Scientist: A glutamate on one of the target's helices sits among three binder side chains at this site. The target is a MarR family transcriptional regulator from Rhodospirillaceae, and the binder is a nanobody, numbered sequentially rather than by an antibody scheme.

Target sequence: MPPPLPTTPVPALVLPQQRLLLQLVAMSGDIAVTHTAPSSILWRTLDECVAQRWVDRTEISPGVYKVTLRPRGRAIARAEEAGAPPGADT

Starting nanobody: QVQLQESGGGLVQAGGSLRLSCAASGSVSSIILMGWYRQAPGKEREQVAGIYSSGSTIYADSVKGRFTISRDNDTVYLQMNSLKPEDTAVYYCAASKLADADSDDDYAYWGQGTQVTVSS

The predicted pose of the binder on its target:
């Protein structure tokens, strides 16, 4: 039997820096980031959000990436805006 | 493609301990998150714990202080202490890869699941 595809509802387990990044993109609209420090907290947080499919990252010029919210990432940002973040009641 | 092999589930009395293991093999170089989800009968699947390639860990509030996730290369462990009947569920290992831009394939992989049963 094949394993189920990973589908997570709006995840309850979001790290603070991930939430901050998602909220920034939600408020500012698409942002551009440069790949100048691949081990930086910003870039690692971005990698994590891309892997979770909360954002898309598209290279728009050499070393410069546009970051856009996907629907799940927007839902996570909105949950905090609504004052009921995933898993906050525990 | 990635293959996940789980082990360590079983039956244990409340207050007991179990250690789950999940070994990843195959195309593991782009795995950025590994961890554990669980699903009890009649409930939605929930994330229990995760460990990012950065070393950052995250836990559900219901398991903080009792469960510890750790990683050794491509194997992830979940040490479950002070187990409660509420922890009874099928536990799934999961891995998330950094996605290729041109791929419609699955970006995450799941184990078959292992039953953990905690009796009172």
């Amino acid at each position: 039997m094949p394993p189920p595809l990973p589908t997570t509802p709006v995840p309850a387990l979001v790290l603070p820096q991930q939430r901050l990044l998602l909220q920034l993109v939600a408020m500012s609209g698409d942002i551009a980031v440069t790949h100048t420090a691949p081990s930086s907290i910003l870039w690692r947080t971005l990698d994590e959000c891309v892997a979770q499919r909360w954002v898309d990252r598209t290279e728009i010029s050499p070393g410069v990436y546009k970051v856009t919210l996907r629907p799940r990432g927007r839902a996570i940002a909105r949950a905090e805006e609504a004052g009921a973040p995933p898993g906050a009641d525990t | 493609q990635v293959q996940l092999q789980e082990s360590g589930g079983g039956l244990v009395q409340a207050g007991g301990s179990l250690r789950l293991s999940c070994a990843a093999s195959g195309s593991v170089s782009s795995i950025i998150l590994m961890g554990w989800y669980r699903q009890a009968p009649g409930k939605e699947r929930e994330q229990v714990a995760g460990i990012y390639s950065s070393g950052s860990t995250i836990y559900a509030d219901s398991v903080k202080g009792r469960f510890t996730i750790s990683r050794d290369n491509d194997t992830v462990y979940l040490q479950m202490n002070s187990l409660k009947p509420e922890d009874t569920a099928v536990y799934y290992c999961a891995a998330s890869k950094l996605a290729d831009a041109d791929s419609d394939d699955d970006y995450a992989y799941w184990g078959q699941g292992t039953q953990v049963t905690v009796s009172s």

Colleague: That is target Glu48, met by binder Ile32, Tyr52 and Ser54. Every structure and outcome here is computed, not measured.

Scientist: The first step replaces Tyr107 with Met and Ala108 with Asp, in CDR3. What happens?

Colleague: Predicted binding is weaker, and no reliable pose emerges. Tyr107 rests against target Arg53 in the parent sequence, while Ala108 has no stable contact. Either the lost ring or the added charge could be responsible.

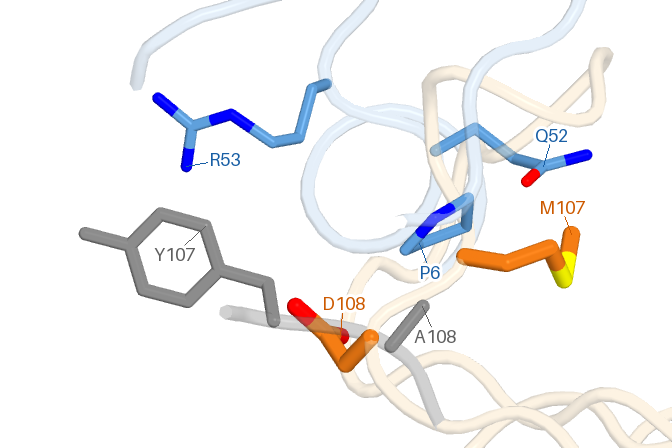
Tyr107 to Met and Ala108 to Asp on the parent's pose near target Gln52 and Arg53, with old side chains gray, new ones orange and target residues blue. Throughout, dashed lines are the polar contacts of just the one model drawn; some don't hold up in repeat predictions, and the text doesn't count them.

Scientist: What about Tyr52 to Asn and Ser54 to Tyr in CDR2, with Ser96 to Trp in CDR3?

Colleague: That scores below the parent sequence, with an uncertain pose. Tyr52 lies against target Leu15 and Glu48 and hydrogen-bonds to Gln18, while Ser54 touches Arg44 and hydrogen-bonds to Glu48. Asn may fall short, and the new rings may crowd positions that held small serines.

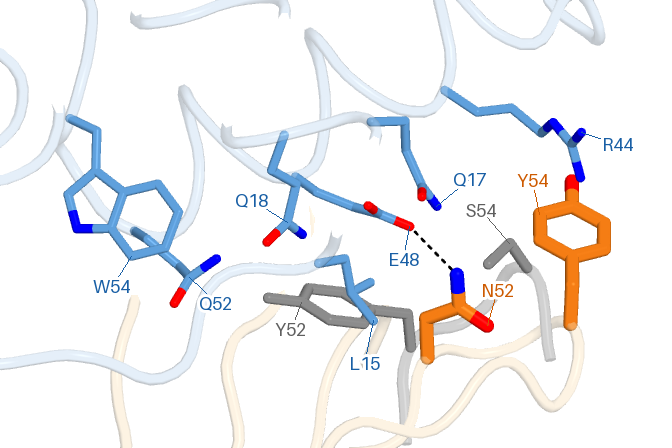
Tyr52 to Asn and Ser54 to Tyr near target Gln18, Arg44 and Glu48.

Scientist: And Leu98 to Ile, in CDR3?

Colleague: Predicted binding is about the same, so the replacement is dropped. The pose shifts, the side chain trades target Val50 for Asp47, and binder Ala101 reaches target Asp56. The exchange appears to be even.

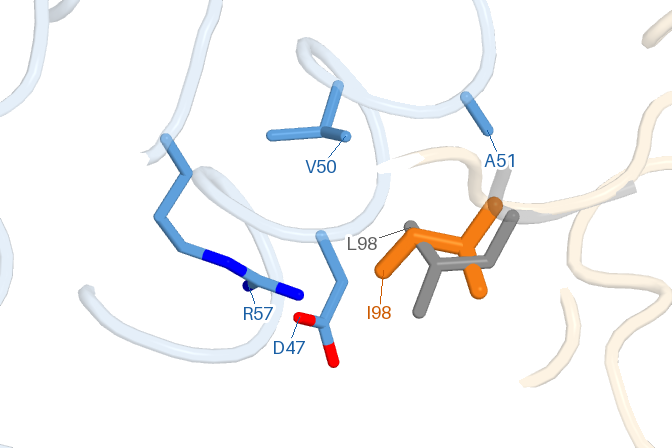
Leu98 to Ile near target Asp47 and Val50.

Scientist: How does Ile32 to Asn fare in CDR1?

Colleague: It scores far below the parent sequence and has no dependable pose. Ile32 lies across target Asp47, Glu48 and Ala51. Despite those acids, the patch seems to favor a hydrocarbon covering their carbon atoms and the alanine methyl over a polar amide.

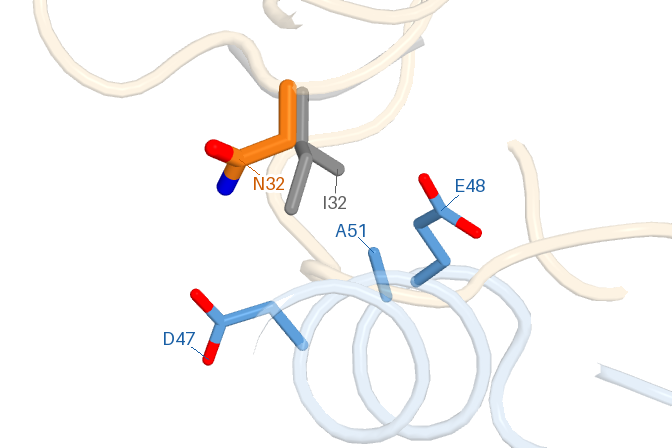
Ile32 to Asn on the parent's pose, beside target Asp47, Glu48 and Ala51.

Scientist: Next come Ser53 to Ala and Tyr59 to Phe in CDR2, plus Tyr107 to Leu.

Colleague: Predicted binding weakens, and the placement is unresolved. Ser53 has no lasting contact and Tyr59 only grazes target Leu13. Losing the Tyr107 ring from target Arg53 is a possible cause, but nothing isolates it.

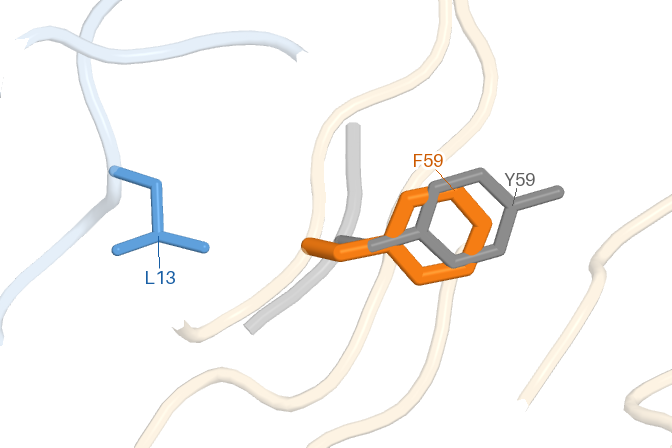
Tyr59 to Phe near target Leu13.

Scientist: What do Ile58 to Leu and Tyr59 to Gly do in CDR2?

Colleague: They score below the parent sequence, without a settled pose. Ile58 covers target Leu13, Val14 and Leu15. Leucine branches differently and glycine loosens the backbone, so either might disturb that hydrophobic fit.

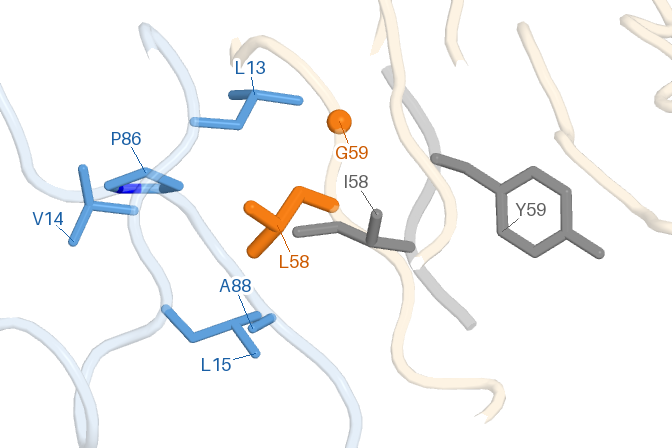
Ile58 to Leu and Tyr59 to Gly near target Leu13, Val14 and Leu15.

Scientist: Suppose the replacements are Tyr52 to Met and Ser96 to Met.

Colleague: Predicted binding is much weaker, with no trustworthy pose. Methionine lacks the hydroxyl that Tyr52 offers target Gln18. At 96, a longer chain may also crowd target Ala51 and Gln52, which the serine just brushes.

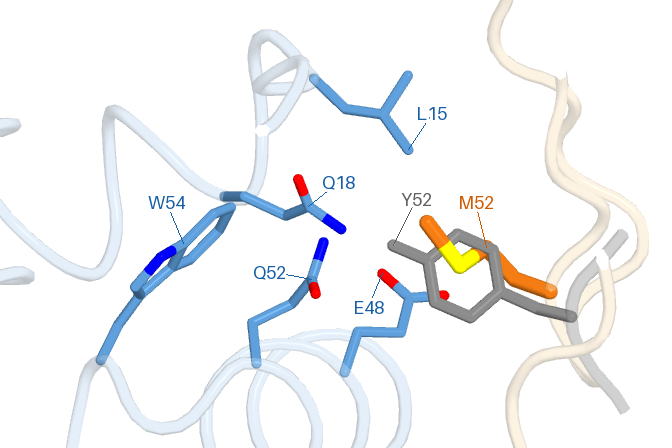
Tyr52 to Met near target Leu15, Gln18 and Glu48.

Scientist: And Leu98 to Tyr alone?

Colleague: It falls below the parent sequence, and the pose becomes uncertain. Since leucine and isoleucine both fit here, a ring is probably too bulky beside target Val50.

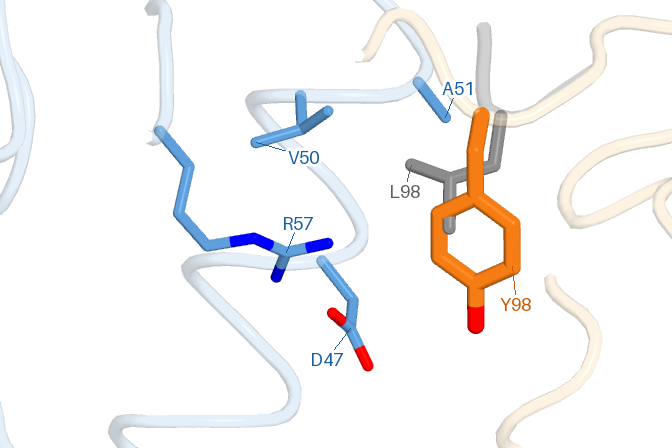
Leu98 to Tyr near target Asp47, Val50 and Ala51.

Scientist: What about Tyr52 to Gln, Gly55 to Trp and Thr57 to Tyr, all in CDR2?

Colleague: The design scores far below the parent sequence and finds no clear placement. Glutamine can hydrogen-bond but offers target Leu15 no flat face. Gly55 and Thr57 make little contact, yet large rings there could distort the loop.

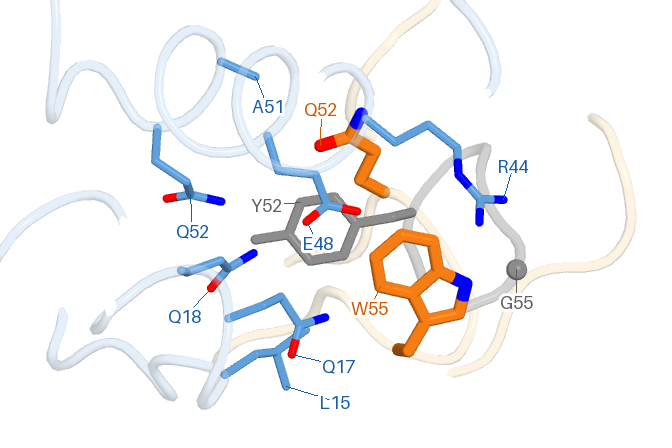
Tyr52 to Gln and Gly55 to Trp near target Leu15, Gln18 and Glu48.

Scientist: Does Asp106 to Ser, in CDR3, change anything?

Colleague: Predicted binding is essentially unchanged, and the parent sequence stays. The aspartate only skims target Leu5 and the serine has no regular partner, so little seems at stake.

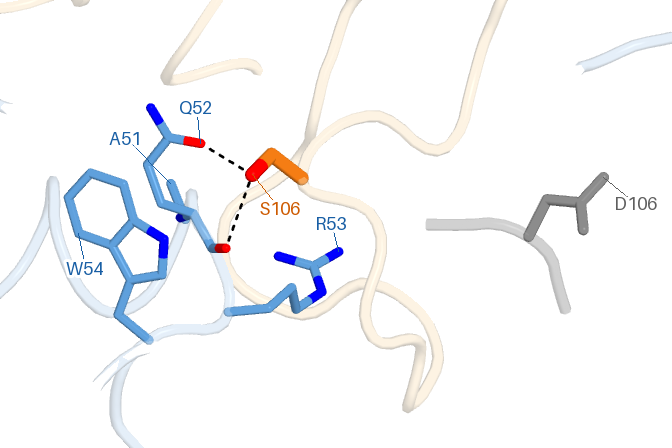
Asp106 to Ser near target Gln52 and Arg53, with the old binder laid onto the new pose.

Scientist: What if Tyr52 to Asn is paired with Tyr107 to Leu?

Colleague: Predicted binding is far weaker, with no convincing pose. The pair removes the ring against target Leu15 and Glu48 and the ring against Arg53. Their separate costs are unknown.

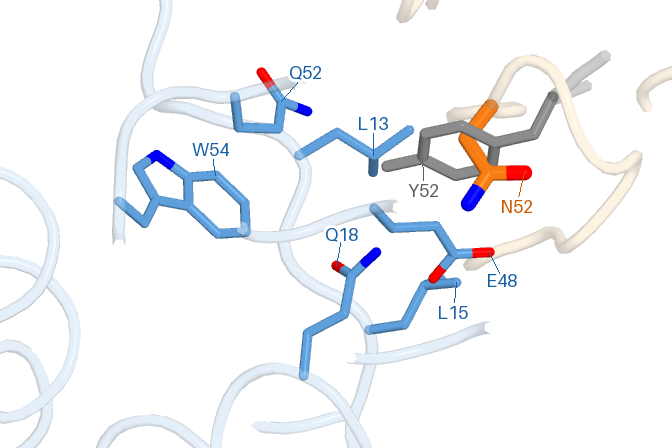
Tyr52 to Asn near target Leu15, Gln18 and Glu48.

Scientist: And Asp106 to Glu with Tyr107 to Pro?

Colleague: That scores roughly level with the parent sequence and is not kept. In a shifted pose, proline hardly reaches target Arg53, but Glu106 gains a backbone hydrogen bond with it. That may compensate, so Tyr107 looks replaceable in some settings.

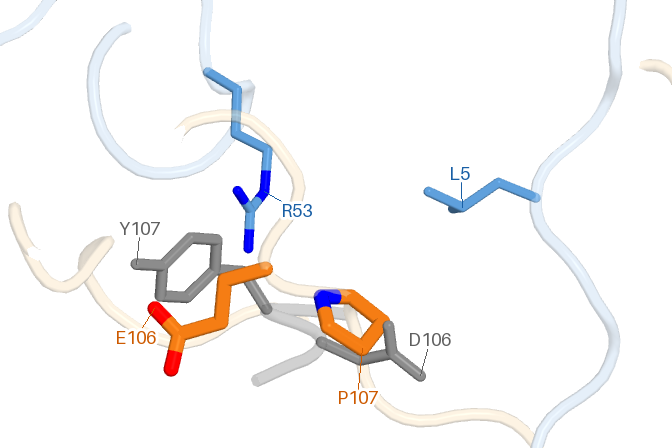
Asp106 to Glu and Tyr107 to Pro near target Leu5 and Arg53.

Scientist: How about Leu33 to Ile in CDR1, with Leu98 to Ala?

Colleague: Predicted binding is stronger, and this becomes the parent sequence. Position 33 still grazes target Gln52, but the pose shifts and Ala98 meets Asp47 and Ala51 as well as Val50. Binder Asp100 gains a salt bridge to target Arg57, while Ala101 touches target Asp56 and hydrogen-bonds to Arg57, backbone to backbone. A smaller residue plausibly lets CDR3 settle closer, though Ile33 may contribute.

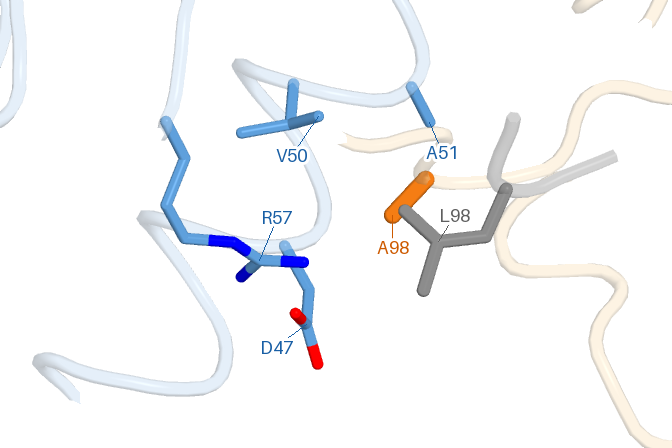
Leu98 to Ala near target Asp47, Val50, Ala51 and Arg57.

Scientist: From there, what do Ile32 to Val, Ser96 to Thr and Ala98 to Arg do?

Colleague: They score far below the parent sequence, leaving the pose in doubt. All three original residues touch target Ala51. Valine covers less, threonine adds a branch and arginine needs much more room, so several fits may suffer together.

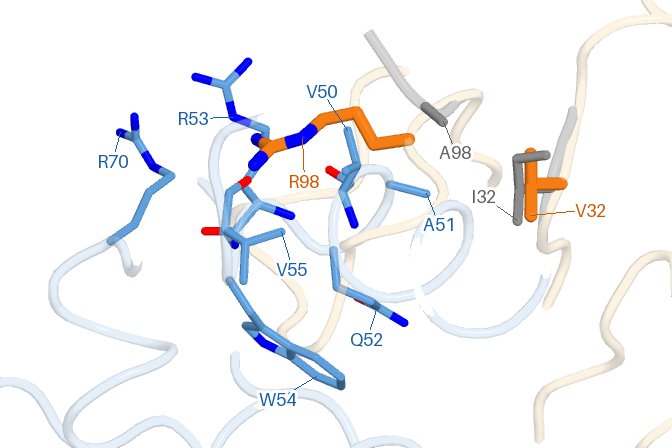
Ile32 to Val and Ala98 to Arg on the parent's pose, near target Val50, Ala51 and Arg53.

Scientist: And Ile32 to Leu, Ile33 to Tyr and Ala98 to Asp?

Colleague: Predicted binding drops sharply, with no reliable pose. Asp98 would bring negative charge beside target Asp47, though reshaping position 32 against the helix or adding a ring near target Gln52 could also matter.

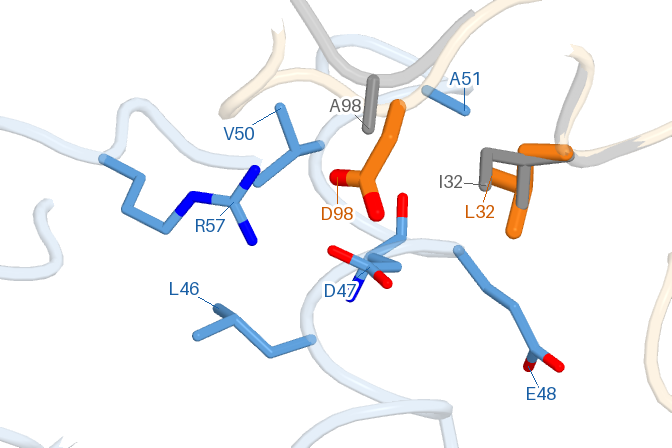
Ile32 to Leu and Ala98 to Asp on the parent's pose, near target Asp47, Glu48 and Ala51.

Scientist: What happens with Ser56 to Asp, in CDR2?

Colleague: It scores above the parent sequence and takes its place. The serine only brushes target Leu15 and Gln17, whereas the aspartate rests on Leu15. Binder Ser54 regains contact with target Arg44, and Ala98 forms a backbone hydrogen bond with target Arg57. These gains apparently outweigh the like charge of nearby target Glu48.

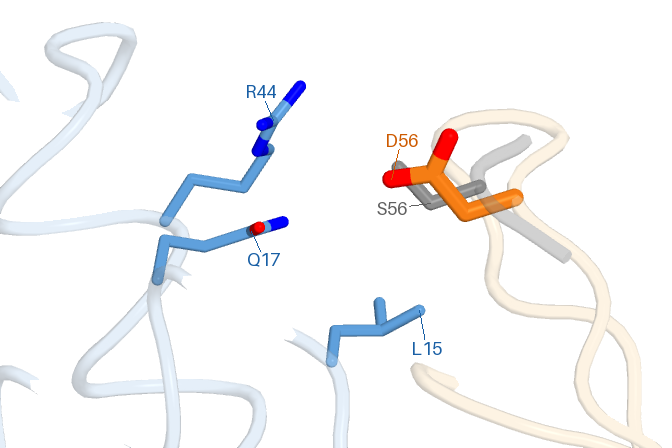
Ser56 to Asp near target Leu15, Gln17 and Arg44.

Scientist: Now take Ile58 to Val, Ser96 to Asn and Ala99 to Val.

Colleague: Predicted binding strengthens, and all three carry forward. Val58 keeps target Leu13 and Leu15, and Val99 in CDR3 lightly touches Val50 and Arg53. Asn96 stays against target Ala51 and adds a hydrogen bond to its backbone, while Ala98 loses its bond to Arg57. The new amide is a plausible contributor, but it is not isolated.

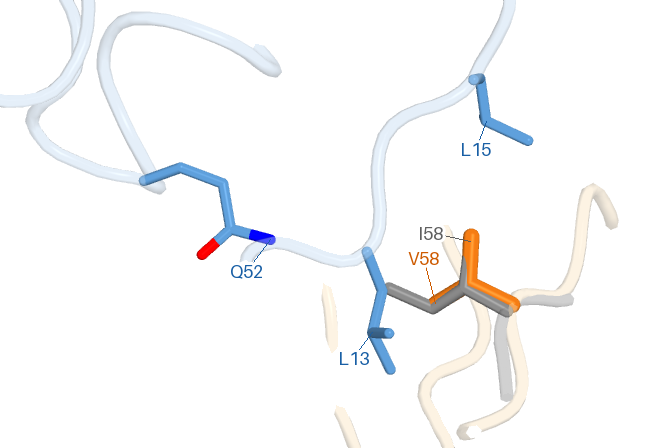
Ile58 to Val near target Leu13 and Leu15.

Scientist: And Tyr52 to Ile with Ser54 to Ala?

Colleague: That scores far below the parent sequence. Ile52 still touches target Leu15 and Glu48 but loses the hydrogen bonds to Gln18 and Gln52, and Ala54 scarcely reaches Arg44. Binder Ile33 takes over target Ala51 from Ile32, and framework Arg45 meets target Pro6. Hydrophobic contact alone seems a poor substitute for the two hydroxyl-bearing residues.

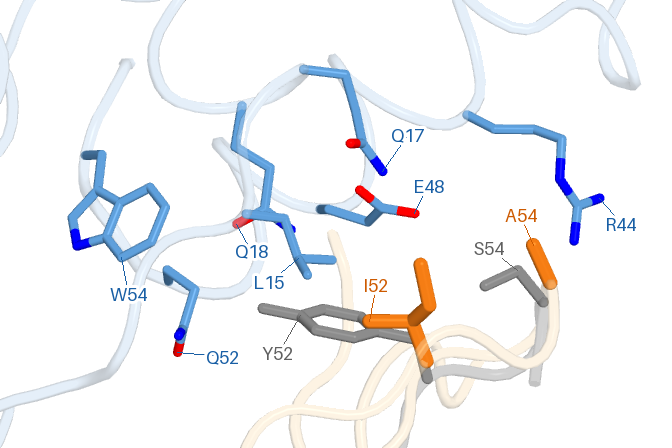
Tyr52 to Ile and Ser54 to Ala near target Gln18, Arg44, Glu48 and Gln52.

Scientist: Which design comes out best overall?

Colleague: The one carrying Ile33, Asp56, Val58, Asn96, Ala98 and Val99. It scores far above the start, with a confidently predicted interface in which binder Asp56 also hydrogen-bonds to target Gln17.

Final nanobody: QVQLQESGGGLVQAGGSLRLSCAASGSVSSIIIMGWYRQAPGKEREQVAGIYSSGDTVYADSVKGRFTISRDNDTVYLQMNSLKPEDTAVYYCAANKAVDADSDDDYAYWGQGTQVTVSS

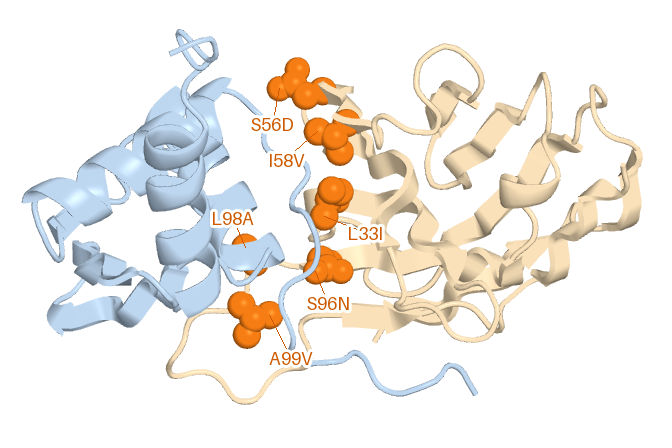
The final complex, with the target pale blue, the binder pale orange and side chains that differ from the start as orange spheres.

Scientist: So what does this target want from a binder?

Colleague: The predictions favor hydrophobic cover for its helix and for Leu13 and Leu15, with well-placed hydrogen bonds alongside. On the binder, that means Ile32 across the helix, Val or Ile at 58, and Tyr52 reaching both target glutamines, Gln18 and Gln52, with Ser54 and Asp56 nearby. In CDR3 they favor Asn96 against the target Ala51 backbone, a small Ala98, and Asp100 and Ala101 engaging target Arg57.

They disfavor a polar amide at 32 and a bulky ring at 98. Designs that charge position 98 or replace Tyr52 also score lower, although those replacements always come with others.